# Tuning an antibody Fv against the phosphocarrier protein HPr

The target, HPr from Bacillaceae: MIKKQFIVNKETGFARPAILLVSLAHPFASDIFLECRGKRINLKHSPKSIMDIMDLEIKPGTEIYLKAIGADEVQAIEMIKDSLIKNDYVQ

The starting Fv: VH: EVKLVESGGGLVKLGGSLKLSCAASGFTFSSYFMSWVRQTPEKRLELVAAIYSYTGSAYYPDTVKGLFTISRDNAKNTLYLQMSRLKSEDTALYYCTRGYDDGILAFTLAYWGQGTSVTVSS VL: DIVLTQSTSSLSASLGDRVTITCRASQDIFDVLSWYQQRPDGTVKLLIYYADELESGVPSRFSGSGSGTDYSLTITNLEQEDIATYFCQQALLVAPLTFGGGTKLEIK

This is the structural model for those sequences.
Amino acid sequence: MIKKQFIVNKETGFARPAILLVSLAHPFASDIFLECRGKRINLKHSPKSIMDIMDLEIKPGTEIYLKAIGADEVQAIEMIKDSLIKNDYVQ
Amino acid sequence: EVKLVESGGGLVKLGGSLKLSCAASGFTFSSYFMSWVRQTPEKRLELVAAIYSYTGSAYYPDTVKGLFTISRDNAKNTLYLQMSRLKSEDTALYYCTRGYDDGILAFTLAYWGQGTSVTVSS
Amino acid sequence: DIVLTQSTSSLSASLGDRVTITCRASQDIFDVLSWYQQRPDGTVKLLIYYADELESGVPSRFSGSGSGTDYSLTITNLEQEDIATYFCQQALLVAPLTFGGGTKLEIK
């Protein structure tokens, strides 16, 4: 199990980041979760996962955590991290 | 300029094997989602294999899982599709494709080759 | 699976016309929809991504619209070079990544 914290950058609603997270998580064998404000959302339950993330009303400055459990957990978290940073969604 | 050139198609017997190649140029080959999409004689488009830039993990729809293998050779900038136990329904025009980016548009197929034709005969 | 339905498989129009091609998804795809042009020679080109974003080099007479489950491609001022088959594609999920059945456009 690996867990990583992020601070959200974007001013707009969290729809595109939510889509990115769900799409990127889909091909990995690991279970991958977004955690925010004590709520945990499985990223592999799309499209429900996208709606659940948007219902969190994540805003700039919000702390979120990505957690992965499985054989490819390290690779999953690193790819998601790099994509969030490249798209300027975090930090 | 991004260029994708497929080759290796042809006539093959039922139960036979064939390996398709896609020579790529004009981009950092290892950085992108790539896939094989086929067009059936009925003109339907179907994904048959995909490979991710970061993991090298492959996805296959159930119809070809265990029968097709996608791979890439980064030294040669070449994507491959190994097909085995070919059936008549595998007759199609096979396109090599590349994703738009490595993020939110990874599965938007920005570039397509010309296609290579595979005919499976009895 | 996300099923995409293009209810019109074939369409005839005149030069200079405006046509609209529709695509319906079996579930919400959050605007992650692409449109492709396949010319008679088999050449495939991305036209629209993210439902309404025009790809570089595509003429402005092409436009995309829609949201949720209902999407459209509109072509205005039809030209001879627009003879093609048009496919929608959901780019949200790769397992499996799915296409509409296509709409063949002919100029009469």

The site comprised the HPr helix carrying R16, I19, L20, S23 and H26, the following loop at P27 and F28, the stretch from H45 to M54, and M79. Initially, CDR-H2 covered the loop, CDR-H3 met the helix, and VL F30 lay against I19, P47, I50 and M51.

Antibody residues are marked VH or VL and numbered sequentially along each chain; unmarked residues belong to HPr. All structures and binding effects were computed, and none was tested experimentally. Each step was compared with the reference, the best design up to that point.

## 1. VL D28E and VL Y50N

The predicted affinity of this variant came out about even with the start, which remained the reference. VL Y50 had hydrogen-bonded to R16 and rested against it, whereas the shorter asparagine only grazed it. VL E28 made no steady contact, and the VL L92 backbone bond to S23 disappeared. Apparently neither hydrogen bond was essential.

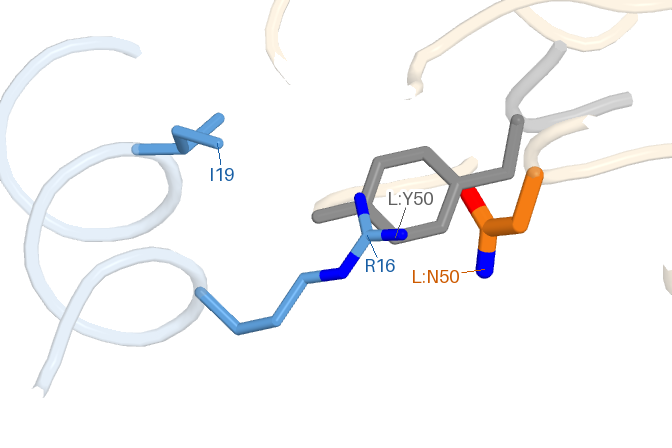
VL Y50N near R16 and I19, with the old side chain gray, the new one orange and target residues blue. Dashes in these pictures mark polar contacts in a single prediction; the discussion ignores those that don't recur across predictions.

## 2. VH F29L and VH F107G

This variant was predicted to bind better and became the reference. Glycine removed the ring lying against S23, while VH position 29 stayed outside the interface. VH I104 now reached L20, VL V94 reached V22, and a backbone hydrogen bond from VL L93 to H26 replaced that from VL L92 to S23. Removing bulk may have let the loops settle differently.

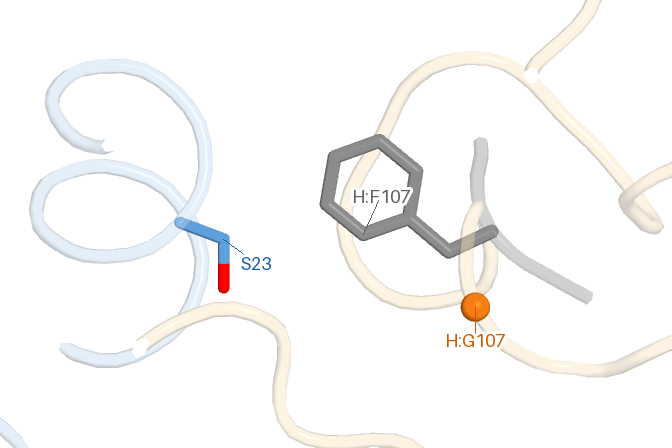
VH F107G beside S23.

## 3. VH Y52W and VL L92N

The modeling classed this pair as strongly affinity-reducing. VH Y52 had rested on H26 and P27, and VL L92 on P47 and I50. The variant could not be placed reliably, so crowding by tryptophan and a poor fit of asparagine to nonpolar neighbors remained conjectures.

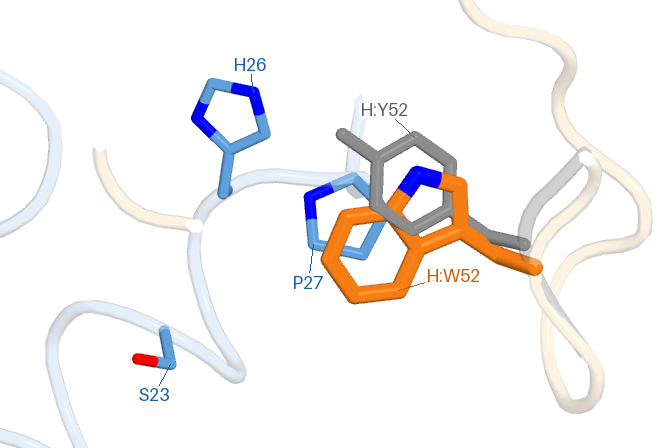
VH Y52W with S23, H26 and P27.

## 4. VH Y52L and VH T55M

The computed effect on binding was unfavorable. VH Y52 and VH T55 had together covered H26, P27 and F28. No dependable arrangement emerged for the variant, though flexible aliphatic chains may suit this loop less well than a flat ring and a compact threonine.

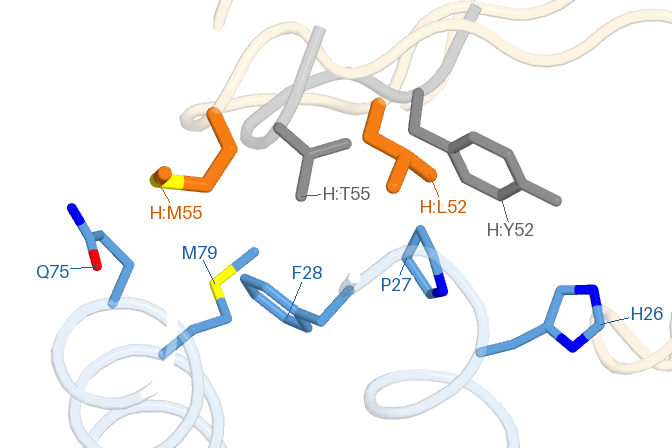
VH T55M and VH Y52L with H26, P27, F28, Q75 and M79.

## 5. VH Y52T and VL L93N

Predicted affinity came out far behind the reference. Threonine removed the ring covering H26 and P27, while asparagine replaced the leucine whose backbone bonded to H26. Disturbing two partners of that histidine was a plausible cause, but the complex was too uncertain to show new contacts.

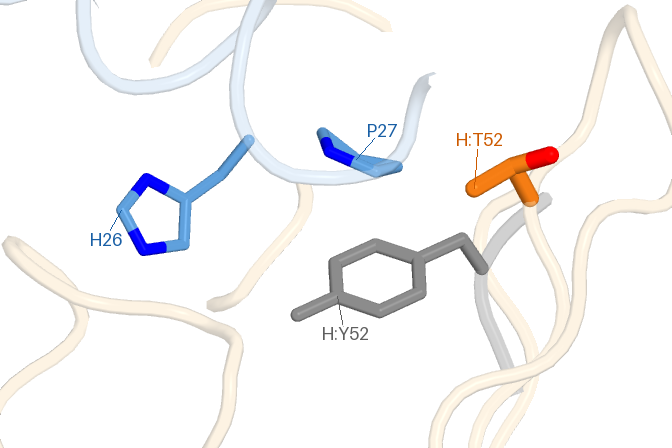
VH Y52T beside H26 and P27.

## 6. VH T55I and VH G103M

The variant was predicted to bind about equally well and was not kept. Isoleucine, branched like threonine, preserved the contacts with P27 and F28. Methionine lay against L20 and L24, where glycine had only brushed L20, and VL E53 gained a salt bridge to R16. The added contacts brought no evident benefit.

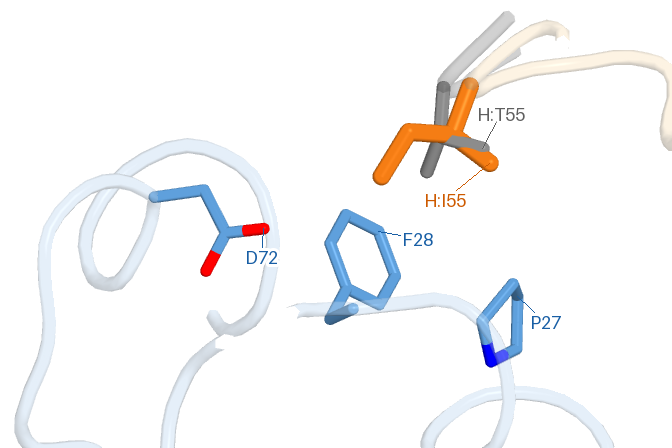
VH T55I with P27, F28 and D72.

## 7. VH Y54F and VH D102N

This pair was classed as roughly neutral for computed affinity, leaving the reference unchanged. Phenylalanine kept the M79 contact and added F28. Asparagine retained a marginal contact with L24 and lost another with K86. Neither the hydroxyl nor the negative charge appeared necessary.

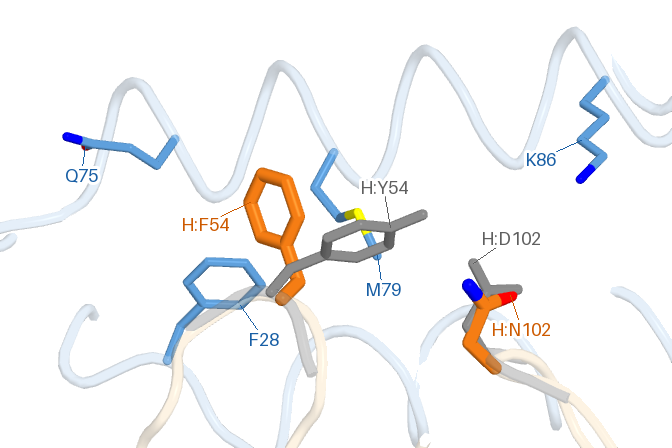
VH Y54F and VH D102N with F28, Q75, M79 and K86.

## 8. VH F33V and VH G103P

The predicted effect was favorable, and both mutations were carried forward. Proline turned glycine's glancing contact with L20 into packing against L20 and L24. Methionine had reached the same leucines without a gain, so proline may also have helped by stiffening CDR-H3. VH position 33 made no steady contact either way, but could have contributed indirectly.

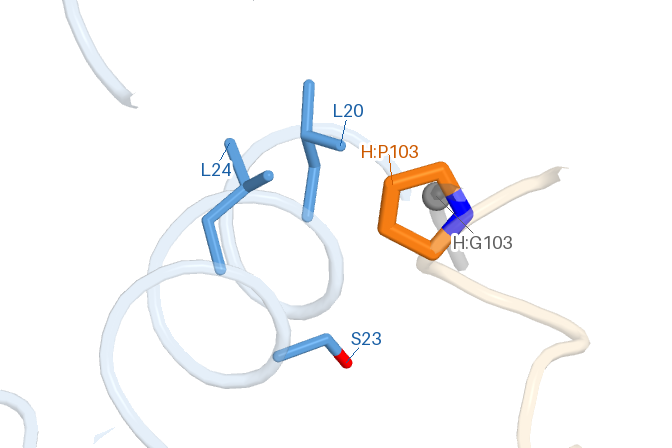
VH G103P with L20, S23 and L24.

## 9. VH Y54N and VL V94L

Modeled affinity fell behind the reference. Asparagine still reached M79, but leucine lost the contacts VL V94 had made with V22, S46 and P47. VL L93 gave up its backbone bond to H26 and met S46, while VL A95 met H26. The longer side chain may have shifted CDR-L3.

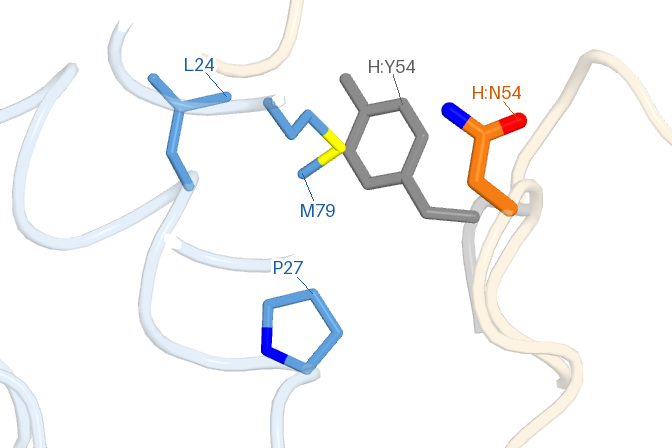
VH Y54N with L24, P27 and M79.

## 10. VL D28N and VL L97P

This variant bound better in the prediction and became the reference. VL position 28 only skimmed M51 before and after, and VL position 97 had no steady contact, but VL V94 gained H45. The mutated residues' contacts did not explain the gain; proline may have shaped CDR-L3, or removing a charge may have helped.

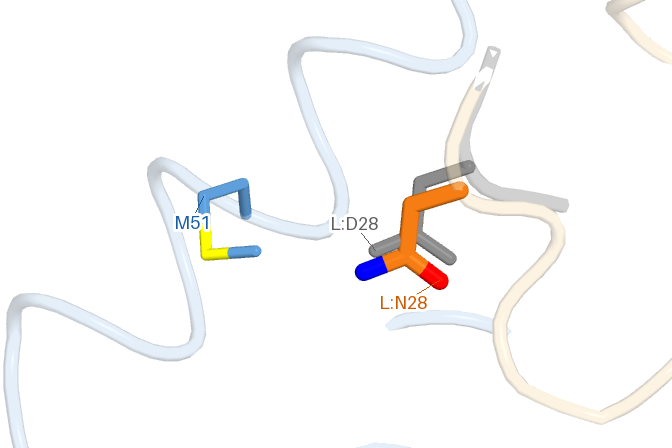
VL D28N beside M51.

## 11. VH I104A and VL L93T

The modeling classed these mutations as sharply affinity-reducing. VH I104 had spanned R16, I19 and L20, whereas alanine reached only L20. Threonine lost both the packing and the backbone bond of VL L93 to H26, and VH Y52 also let go of that histidine. A new hydrogen bond from VH Y54 to the S23 backbone evidently could not compensate.

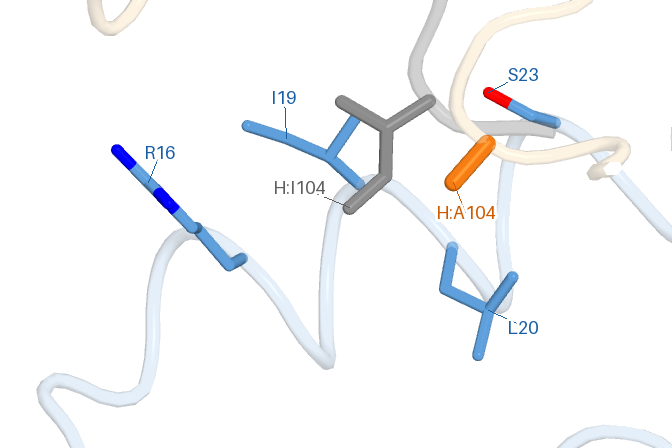
VH I104A with R16, I19, L20 and S23.

## 12. VL F30M and VL L92Y

The computed effect was very unfavorable. VL F30 had covered the hydrophobic patch of I19, I50, M51 and M54, with VL L92 at its edge. No reliable complex emerged; methionine may have covered the patch poorly, or tyrosine may have crowded it.

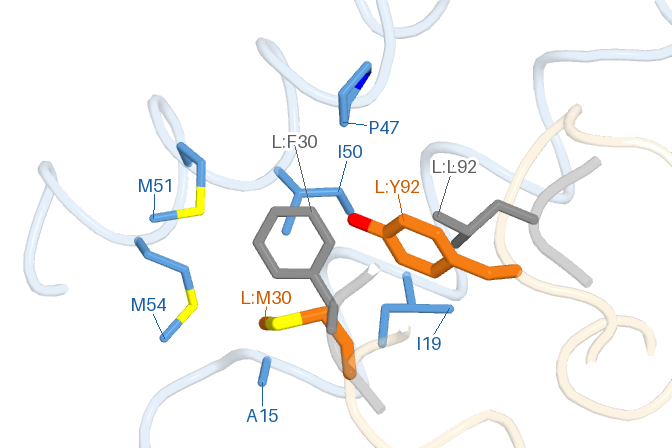
VL F30M and VL L92Y with A15, I19, P47, I50, M51 and M54.

## 13. VH Y52W and VH S57K

Predicted affinity trailed the reference by a wide margin. Tryptophan still lay on H26 and P27 but lacked the hydrogen bond that VH Y52 by now made to H26. Lysine lost serine's bond to the P27 backbone, and VL L93 disengaged from H26. Aromatic packing alone seemed insufficient here.

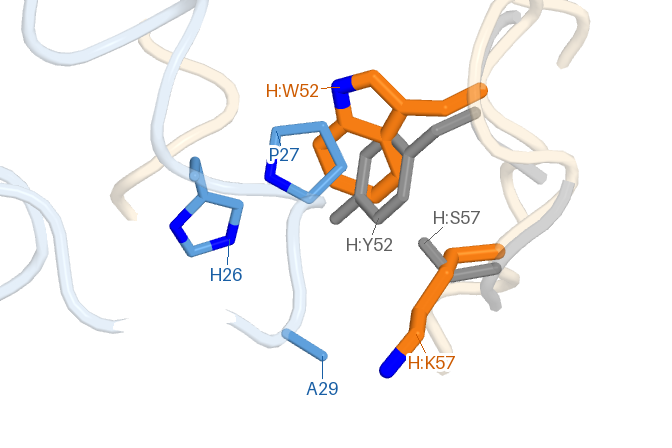
VH Y52W and VH S57K with H26, P27 and A29.

## 14. VH Y52L and VH Y54N

The variant was expected to bind far worse. Leucine kept P27 but lost H26, and asparagine lost M79. The contacts of VH T55 with F28 and VL V32 with I19 also went, as did the VL L93 backbone bond, suggesting that one or both rings helped position the whole Fv.

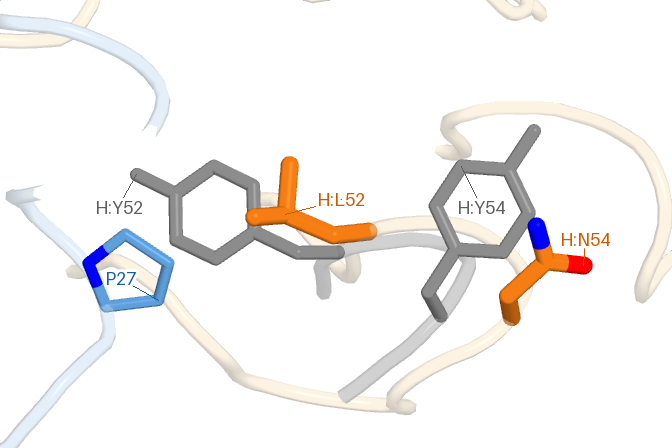
VH Y54N and VH Y52L near P27, with the old binder superposed on the new pose.

## 15. VH S57Q and VL F30I

This pair was classed as greatly reducing predicted affinity. Glutamine merely brushed P27 and A29, without serine's hydrogen bond. Isoleucine held I19, I50 and M51 but missed M54, presumably because it lacked the reach of phenylalanine.

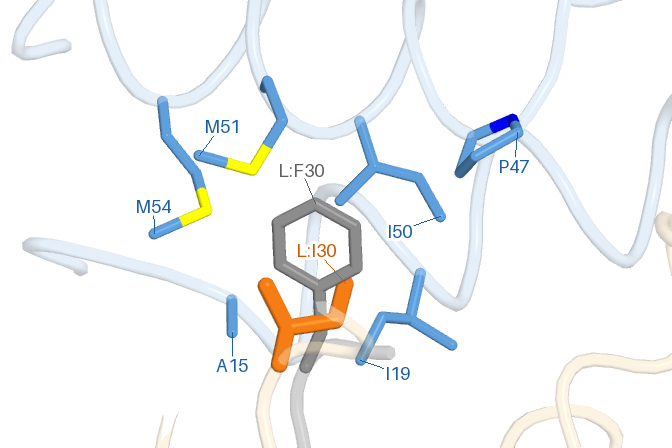
VL F30I with A15, I19, P47, I50, M51 and M54.

## 16. VH S57R and VL F30L

The modeled effect was strongly unfavorable. Arginine preserved the bond to the P27 backbone and added contacts with F28 and A29, while leucine missed M54 just as isoleucine had. That shared loss pointed toward the phenyl ring, although both variants also replaced VH S57 and lost the VL V94 contact with H45.

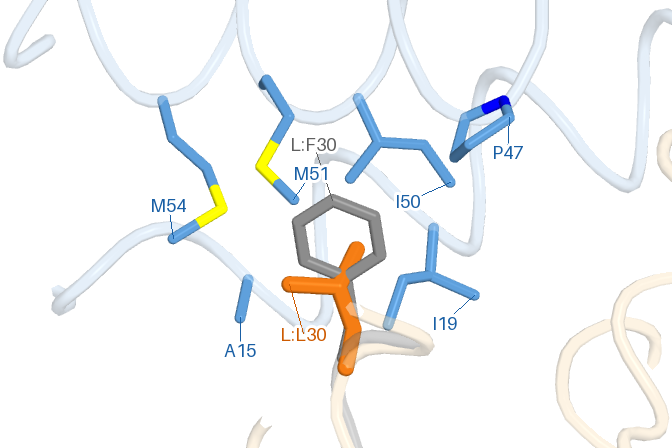
VL F30L with A15, I19, P47, I50, M51 and M54.

## 17. VH V33F and VL N28D

The predicted affinity of this double reversion came out far behind. VH position 33 still made no steady contact, VL position 28 still grazed M51, and only the VL V94 contact with H45 was lost. The contacts hardly explained so large a drop. Since both introduced prolines remained, at least one of VH V33 and VL N28 evidently mattered in this background.

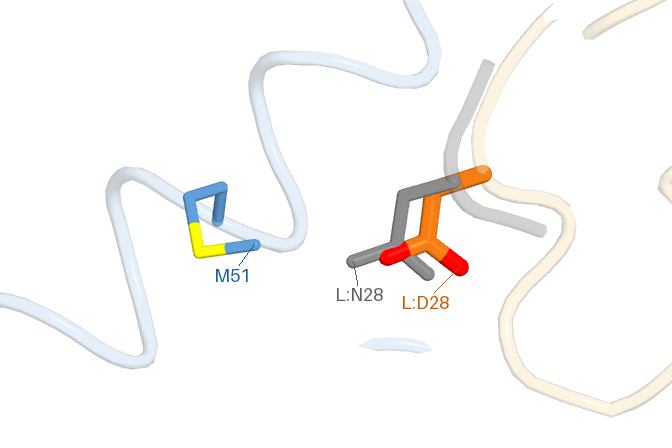
VL N28D beside M51.

## The final design

The best design came from step 10 and carried VH F29L, F33V, G103P and F107G with VL D28N and L97P. It was predicted to bind far better than the start, through a confidently modeled interface.

Its sequence: VH: EVKLVESGGGLVKLGGSLKLSCAASGFTLSSYVMSWVRQTPEKRLELVAAIYSYTGSAYYPDTVKGLFTISRDNAKNTLYLQMSRLKSEDTALYYCTRGYDDPILAGTLAYWGQGTSVTVSS VL: DIVLTQSTSSLSASLGDRVTITCRASQNIFDVLSWYQQRPDGTVKLLIYYADELESGVPSRFSGSGSGTDYSLTITNLEQEDIATYFCQQALLVAPPTFGGGTKLEIK

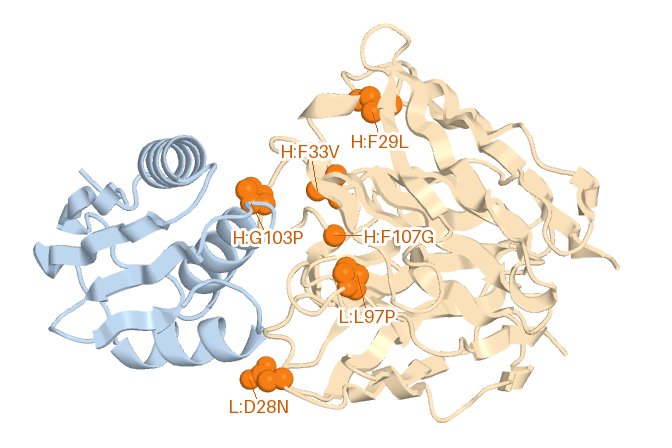
The final complex, with HPr pale blue, the Fv pale orange and side chains that differ from the start as orange spheres.

## What HPr wanted from a binder

The predictions favored hydrophobic coverage of the helices: phenylalanine at VL 30 reaching M54, isoleucine at VH 104 spanning R16, I19 and L20, proline at VH 103 against L20 and L24, and a compact valine at VL 94 between V22 and H45 to P47. Around H26 and P27 they favored hydrogen bonds from tyrosine at VH 52, serine at VH 57 and the VL L93 backbone, with an aromatic ring at VH 54 against M79.

They also favored designs with smaller residues at VH 33 and VH 107 and a neutral amide at VL 28, despite little direct contact. VL Y50, VH T55 and VH D102 tolerated some change. The mutations to avoid appeared to be replacing VH Y52 or VL F30, lengthening VH S57 or VL V94, and trimming VH I104 or VL L93. Because mutations always came in pairs, each single-position preference remained an inference.